The target was phosphomevalonate kinase from Dermanyssoidea.

Target sequence: MSLSNPKLVFVFSGKRKSGKDFLTNELIKMLPENSTVILRLSGPLKKEYADENKLDFSRLLDASEYKENFRAAMVRWGEQKRNEDPGFFCRLAINEYKGEKHPIWIVSDARRTTDLDFFQRAFPKATKLCRVTATDEVREKRGWKFVEGIDDEETECGLDHFKGWDFEMDNSGLIGPHDLLRGCLKLALDTIRKSKEE

Starting minibinder sequence: SLDEAIDLQLELTKVVSPAQAQRSVGSALQPHRRADPERLLERARLFLAKATDPDVRRVVQRLIAETEREIERQAGQ

Here is the predicted structure of the unmutated complex.
Amino acid sequence: MSLSNPKLVFVFSGKRKSGKDFLTNELIKMLPENSTVILRLSGPLKKEYADENKLDFSRLLDASEYKENFRAAMVRWGEQKRNEDPGFFCRLAINEYKGEKHPIWIVSDARRTTDLDFFQRAFPKATKLCRVTATDEVREKRGWKFVEGIDDEETECGLDHFKGWDFEMDNSGLIGPHDLLRGCLKLALDTIRKSKEE
Amino acid sequence: SLDEAIDLQLELTKVVSPAQAQRSVGSALQPHRRADPERLLERARLFLAKATDPDVRRVVQRLIAETEREIERQAGQ
């Protein structure tokens, strides 16, 4: 597999209903078509789990009883893979979403320090770490309901004490998305301009 | 600042397709047009004076026209 050489990698983290999915979608809409791809680290997990266990991948995508029967096992399997190889899902996402075809990447759902470490070590000059926050009250207005076994687990709480963010976006104060994303947009524009000069 | 936010969106029109530029200028700058249409108009006119790409010019000229109409609308309130 060829190594990718992205010019810019935004690594987004935020709790459920913090608005990170909205902001990452807004960011890609404001950038040149085909310049940017979103890498969802959770996306290839279901496909890889189905392949290794000879299961019906299409039914794991459904909100079905079939999917619910395997939920706990998939979570455990994913955690085991991360323990054995912290970069496993990061590399899968780069390949699955064709990262090599896009100079700018948006990793939409980093949840562990090992996710951040992977991109910082693999792409040290390109990686920018972005944290999206919102108050519990705002998250609840967006439909967040605390779910035991999810919202109290490492995938939601593992970055609560991390301090190395390049951009912090408080999505609680009614600031519009282009104002919250201004730093990211400026870096992306600068990156695109430098690429055209080469 | 407000100028930097406006200027950034105008500069992005030079790197995206004309269709994409038209859509994103409308959504990204609409709050600025409502809040301070005279400042938006000033920045857009300065940008247009330097712009050479016909597609970029067309997008910005439309933004200018819409902003002029907003100034007239607010003056009639």

Every structure and every effect on binding described here was computed, and none was measured.

## Design 1: Leu12→Ala/Gln20→Asn

The binder mutations Leu12→Ala/Gln20→Asn made the modelled interaction much weaker, leaving no reliable bound arrangement. In the parent sequence, Leu12 on helix 1 rested against target Leu189, and Gln20 on helix 2 hydrogen-bonded to the backbone of target Lys29 and Leu31. Both replacements were shorter and may have fallen short of these partners, though their effects could not be separated.

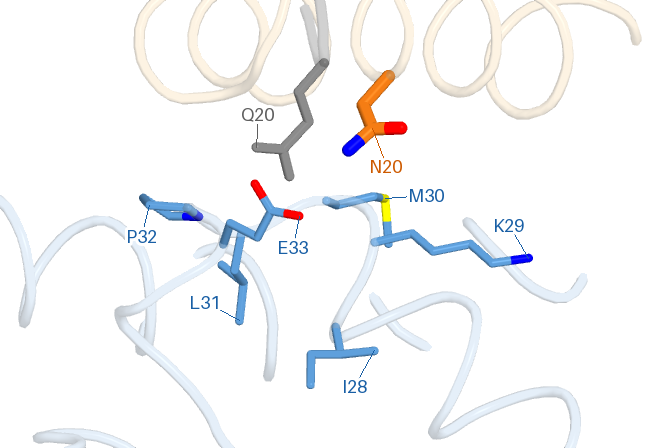
Gln20→Asn beside target Lys29 and Leu31, with the old side chain gray, the new one orange and target residues blue. These views use one predicted model apiece and draw its polar contacts as dashes; a bond that most other predictions lack is treated as absent in the text.

## Design 2: Glu11→Asp/His32→Phe

Glu11→Asp/His32→Phe was strongly disfavored by the calculation. Binder Glu11, on helix 1, had lain against target Arg193 and formed a salt bridge with it, while His32, on helix 2, had only grazed target Asp179. The variant could not be placed with confidence. Aspartate kept the charge with less reach, and phenylalanine offered nothing polar to a carboxylate, so either could have contributed.

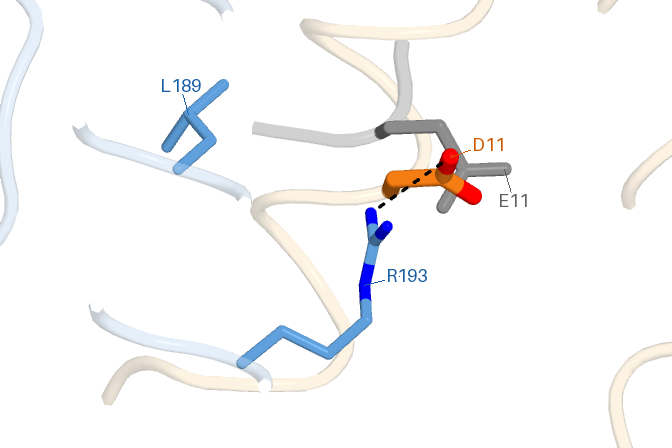
Glu11→Asp with target Leu189 and Arg193.

## Design 3: Ser1→Asn/Glu4→Asp/Gln20→Glu

Ser1→Asn/Glu4→Asp/Gln20→Glu scored far below the parent sequence, and its docking was uncertain. Binder Ser1 had only brushed target Arg182, and Glu4 had no lasting partner, so suspicion fell mainly on position 20. A glutamine amide can donate hydrogen bonds to backbone carbonyls, which the similarly sized glutamate normally cannot.

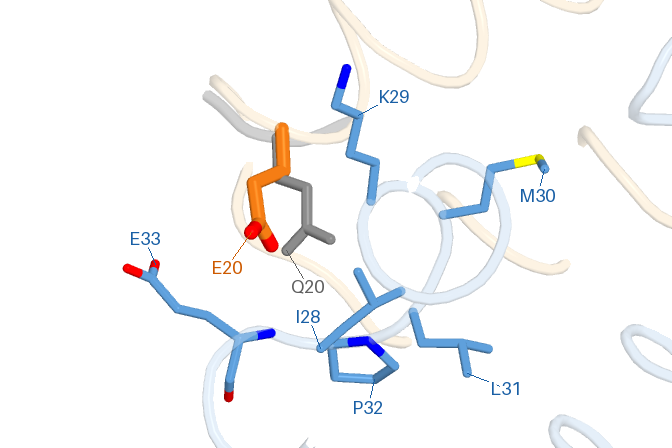
Gln20→Glu, overlaid on the parent's pose, near target Lys29 and Leu31.

## Design 4: Val15→Ala

Val15→Ala alone was predicted to diminish binding sharply. The valine, on binder helix 1, had nestled among target Pro32, Leu189 and Ile192. Without its two methyl groups no dependable complex emerged, suggesting that this hydrophobic patch needed filling.

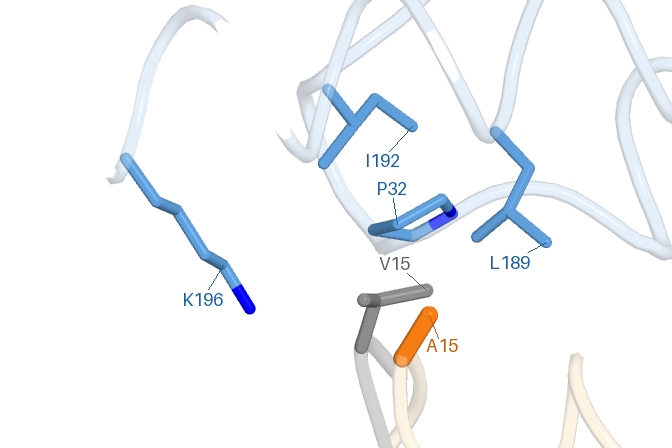
Val15→Ala with target Pro32, Leu189 and Ile192.

## Design 5: Val16→Asn

With Val16→Asn, the modelled interaction got stronger. Valine, in the loop after binder helix 1, had leaned on target Leu31 and Pro32. Asparagine kept the Pro32 contact and traded the one with Leu31 for a hydrogen bond to the backbone of target Met30. A small amide apparently suited this accessible stretch of main chain, and the design became the parent sequence.

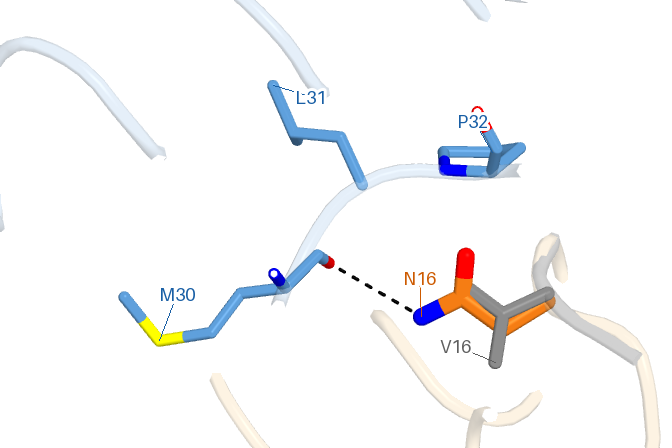
Val16→Asn with target Met30, Leu31 and Pro32.

## Design 6: Leu8→Phe/Ala28→Phe

Leu8→Phe/Ala28→Phe gave a far poorer predicted binder with no settled position on the target. Leu8, on binder helix 1, had fitted against target Arg182, Leu185 and Lys186, whose side chains all offer aliphatic surface. Ala28, on helix 2, had touched target His178. A rigid aromatic ring may have crowded either site.

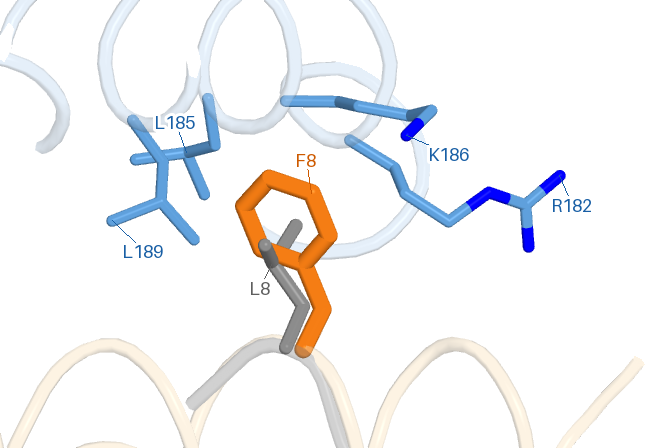
Leu8→Phe, overlaid on the parent's pose, among target Arg182, Leu185 and Lys186.

## Design 7: Gln9→Phe/Ala19→Asp/Ala35→Gly

Gln9→Phe/Ala19→Asp/Ala35→Gly was predicted to boost binding. On binder helix 1, Gln9 had only skimmed target Met30 and Leu185, whereas phenylalanine lay against both and reached His178 and Asp179. Binder Ala5 gained contact with target Arg182 and binder Leu12 with target Leu185, although Asn16 slipped off target Pro32.

Positions 19 and 35, on helix 2, had no steady partners before or after. The ring's filling of an underused surface was therefore a plausible explanation, but it was never tested alone. All three mutations were carried forward.

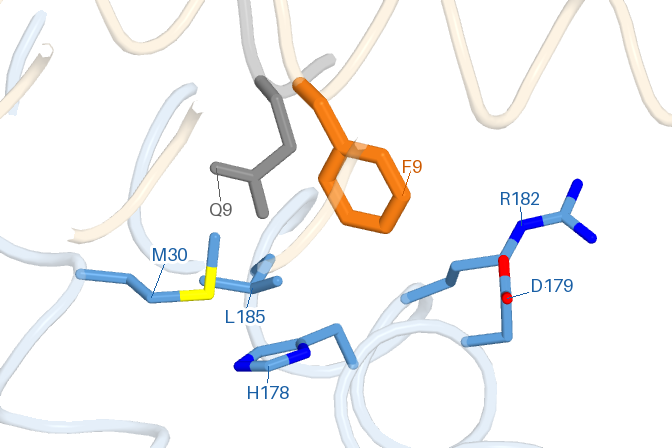
Gln9→Phe with target Met30, His178, Asp179 and Leu185.

## Design 8: Glu4→Pro/Glu11→Lys/His32→Glu

The calculation heavily disfavored Glu4→Pro/Glu11→Lys/His32→Glu and found no convincing complex. Lysine put a positive charge where binder Glu11 had paired with target Arg193. Glutamate put a negative one where binder His32 had by now been hydrogen-bonding to target Asp179. Glu4 had scarcely met target Arg182, but proline there could have disturbed helix 1.

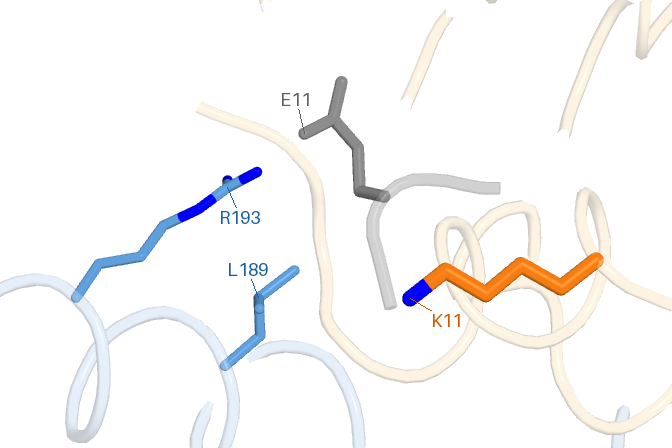
Glu11→Lys, overlaid on the parent's pose, near target Leu189 and Arg193.

## Design 9: Ala5→Leu/Ala28→Phe

Ala5→Leu/Ala28→Phe scored below the parent sequence. Binder Leu5 met target Arg182 as alanine had, Phe28 touched target Met30 as well as His178, and Gln20 gained a hydrogen bond to the backbone of target Glu33. However, binder Phe9 lost target Asp179, Leu12 lost target Leu189, and Ser24 lost target Met30. The added bulk seemed to shift the binder at the expense of existing packing.

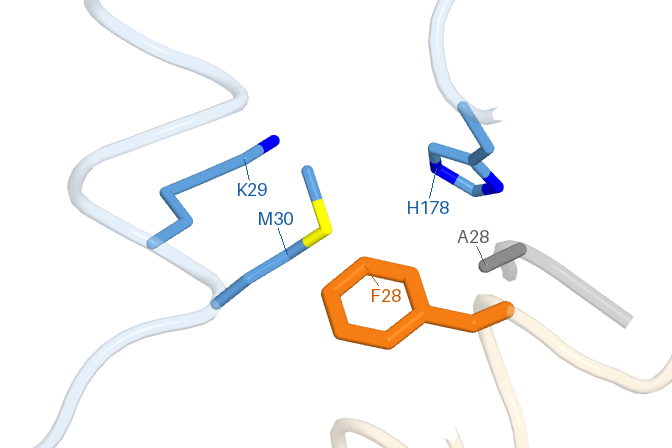
Ala28→Phe with target Lys29, Met30 and His178.

## Design 10: Glu4→Phe/Leu12→Phe/Ser27→Gln

Predicted binding fell steeply with Glu4→Phe/Leu12→Phe/Ser27→Gln, and the binder's placement became unreliable. Binder Glu4 and Ser27 had been marginal neighbors of target Arg182 and His178, respectively, whereas Leu12 had sat against target Leu185 and Leu189. Together with design 1, this hinted that position 12 suited a medium-sized aliphatic group, although neither design isolated it.

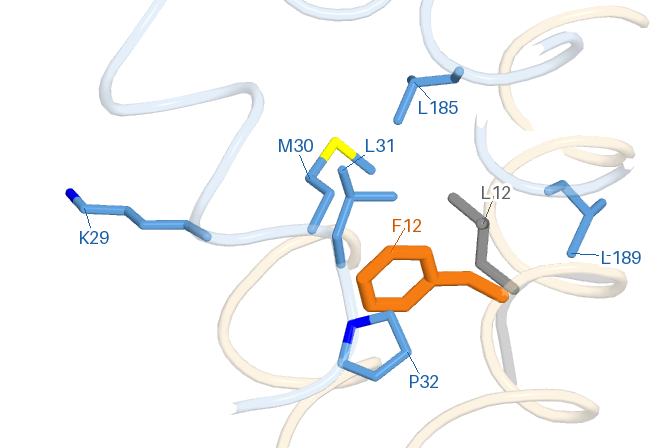
Leu12→Phe, overlaid on the parent's pose, near target Met30, Leu185 and Leu189.

## Design 11: Glu11→Asp/Ser24→Lys

Glu11→Asp/Ser24→Lys made the modelled interaction far weaker, with no well-defined complex. Shortening binder Glu11 again put the salt bridge to target Arg193 at risk. On helix 2, a long, charged lysine may also have fitted badly where the small Ser24 had adjoined target Met30.

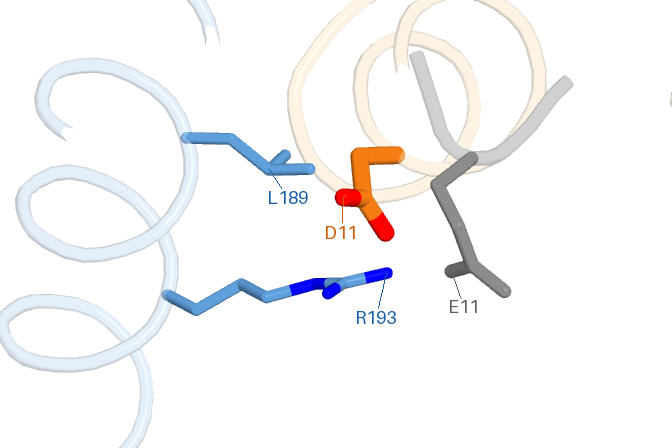
Glu11→Asp, overlaid on the parent's pose, near target Leu189 and Arg193.

## Design 12: Glu11→Arg

Glu11→Arg by itself produced a much poorer predicted binder that could not be confidently docked. It replaced the salt-bridge partner of target Arg193 with a like charge. Repulsion could explain this and the lysine result, and insufficient reach the aspartate results, so all were consistent with a need for a long acidic side chain.

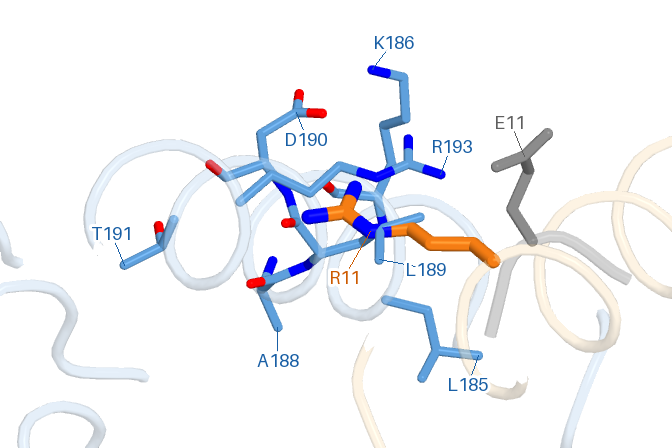
Glu11→Arg, overlaid on the parent's pose, near target Leu189, Asp190 and Arg193.

## Design 13: Leu8→Pro/Val15→Ala

Leu8→Pro/Val15→Ala fell far below the parent sequence in the calculation, and no trustworthy pose remained. Trimming binder Val15, which met target Pro32, Leu189 and Ile192, had already been damaging alone. Proline additionally removed the leucine lying against target Arg182 and Lys186 and may have kinked helix 1.

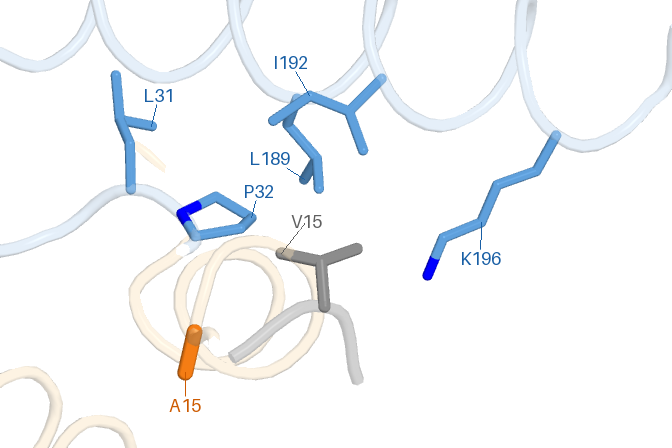
Val15→Ala, overlaid on the parent's pose, near target Pro32, Leu189 and Ile192.

## Design 14: Leu46→Glu/Lys50→Glu

Leu46→Glu/Lys50→Glu was favored by the calculation. Both positions lay on binder helix 3 and had no steady contact with the target before or after, although binder Asn16 regained its contact with target Pro32. The contacts did not explain how such remote mutations helped; the added negative charge or a subtle change in the fold might have mattered. Both were retained in the parent sequence.

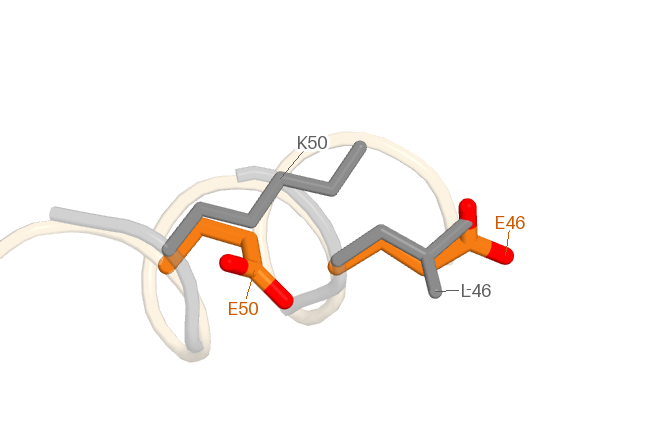
Leu46→Glu/Lys50→Glu, with no target residue close enough to be drawn.

## Design 15: Val15→Leu

Val15→Leu was predicted to diminish binding. Leucine still met target Leu189 and Ile192 but lost Pro32, as did the neighboring binder Asn16. Since alanine had fared much worse, the site appeared to need hydrophobic bulk, ideally in valine's compact, branched shape.

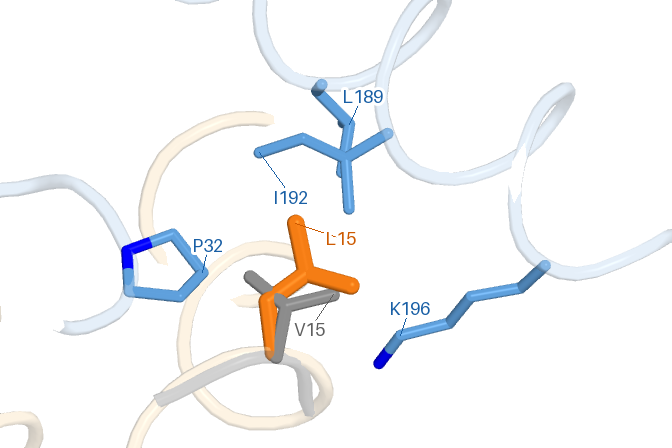
Val15→Leu with target Pro32, Leu189 and Ile192.

## Design 16: Phe9→His/Lys14→His/Ala28→Arg

Phe9→His/Lys14→His/Ala28→Arg scored far below the parent sequence and lacked a credible bound pose. Replacing binder Lys14 might have eased repulsion from nearby target Arg193. However, His9 offered a more polar ring where phenylalanine had covered target His178, Asp179 and Leu185, and Arg28 brought bulk and charge where alanine had met target Met30 and His178. No single cause could be assigned.

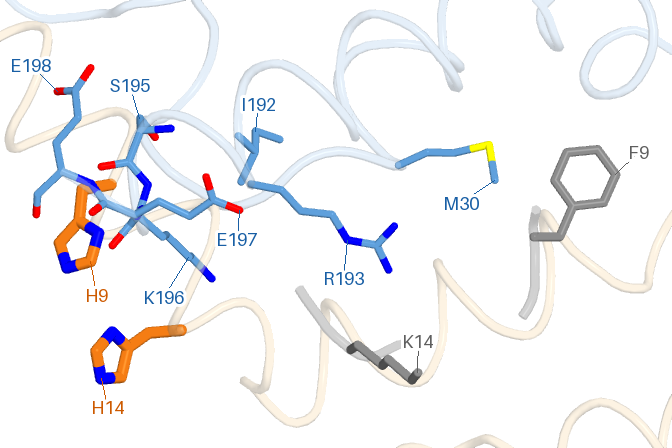
Phe9→His/Lys14→His, overlaid on the parent's pose, with target residues including Met30, Ile192 and Arg193.

## The resulting binder

Design 14 was the best overall, carrying Gln9→Phe/Val16→Asn/Ala19→Asp/Ala35→Gly/Leu46→Glu/Lys50→Glu. It scored far above the starting design, and its interface was predicted with confidence.

Final sequence: SLDEAIDLFLELTKVNSPDQAQRSVGSALQPHRRGDPERLLERAREFLAEATDPDVRRVVQRLIAETEREIERQAGQ

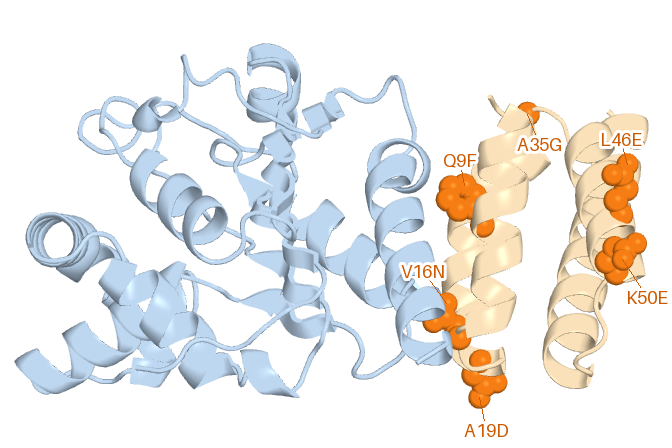
The final complex, with the target pale blue, the binder pale orange and side chains that differ from the start as orange spheres.

## What the target wants

The predictions favored a closely fitted hydrophobic face on binder helix 1: Leu8 against target Arg182, Leu185 and Lys186; Phe9 against target His178, Asp179 and Leu185; Leu12 against target Met30, Leu185 and Leu189; and Val15 against target Pro32, Leu189 and Ile192.

Around this face they favored polar groups of the appropriate length and charge: Glu11 paired with target Arg193, the amides of Asn16 and Gln20 bonded to the target backbone from Lys29 to Leu31, and His32 bonded to target Asp179. The single mutations at binder positions 11, 15 and 16 gave the firmest evidence.

The calculation disfavored a positive charge at binder position 11 and either shrinking or enlarging Val15. Less certainly, because the mutations came in groups, it disfavored shortening Glu11, replacing Leu8, Leu12 or Gln20, putting proline in helix 1, and adding bulk at the small residues Ala5, Ser24 and Ala28.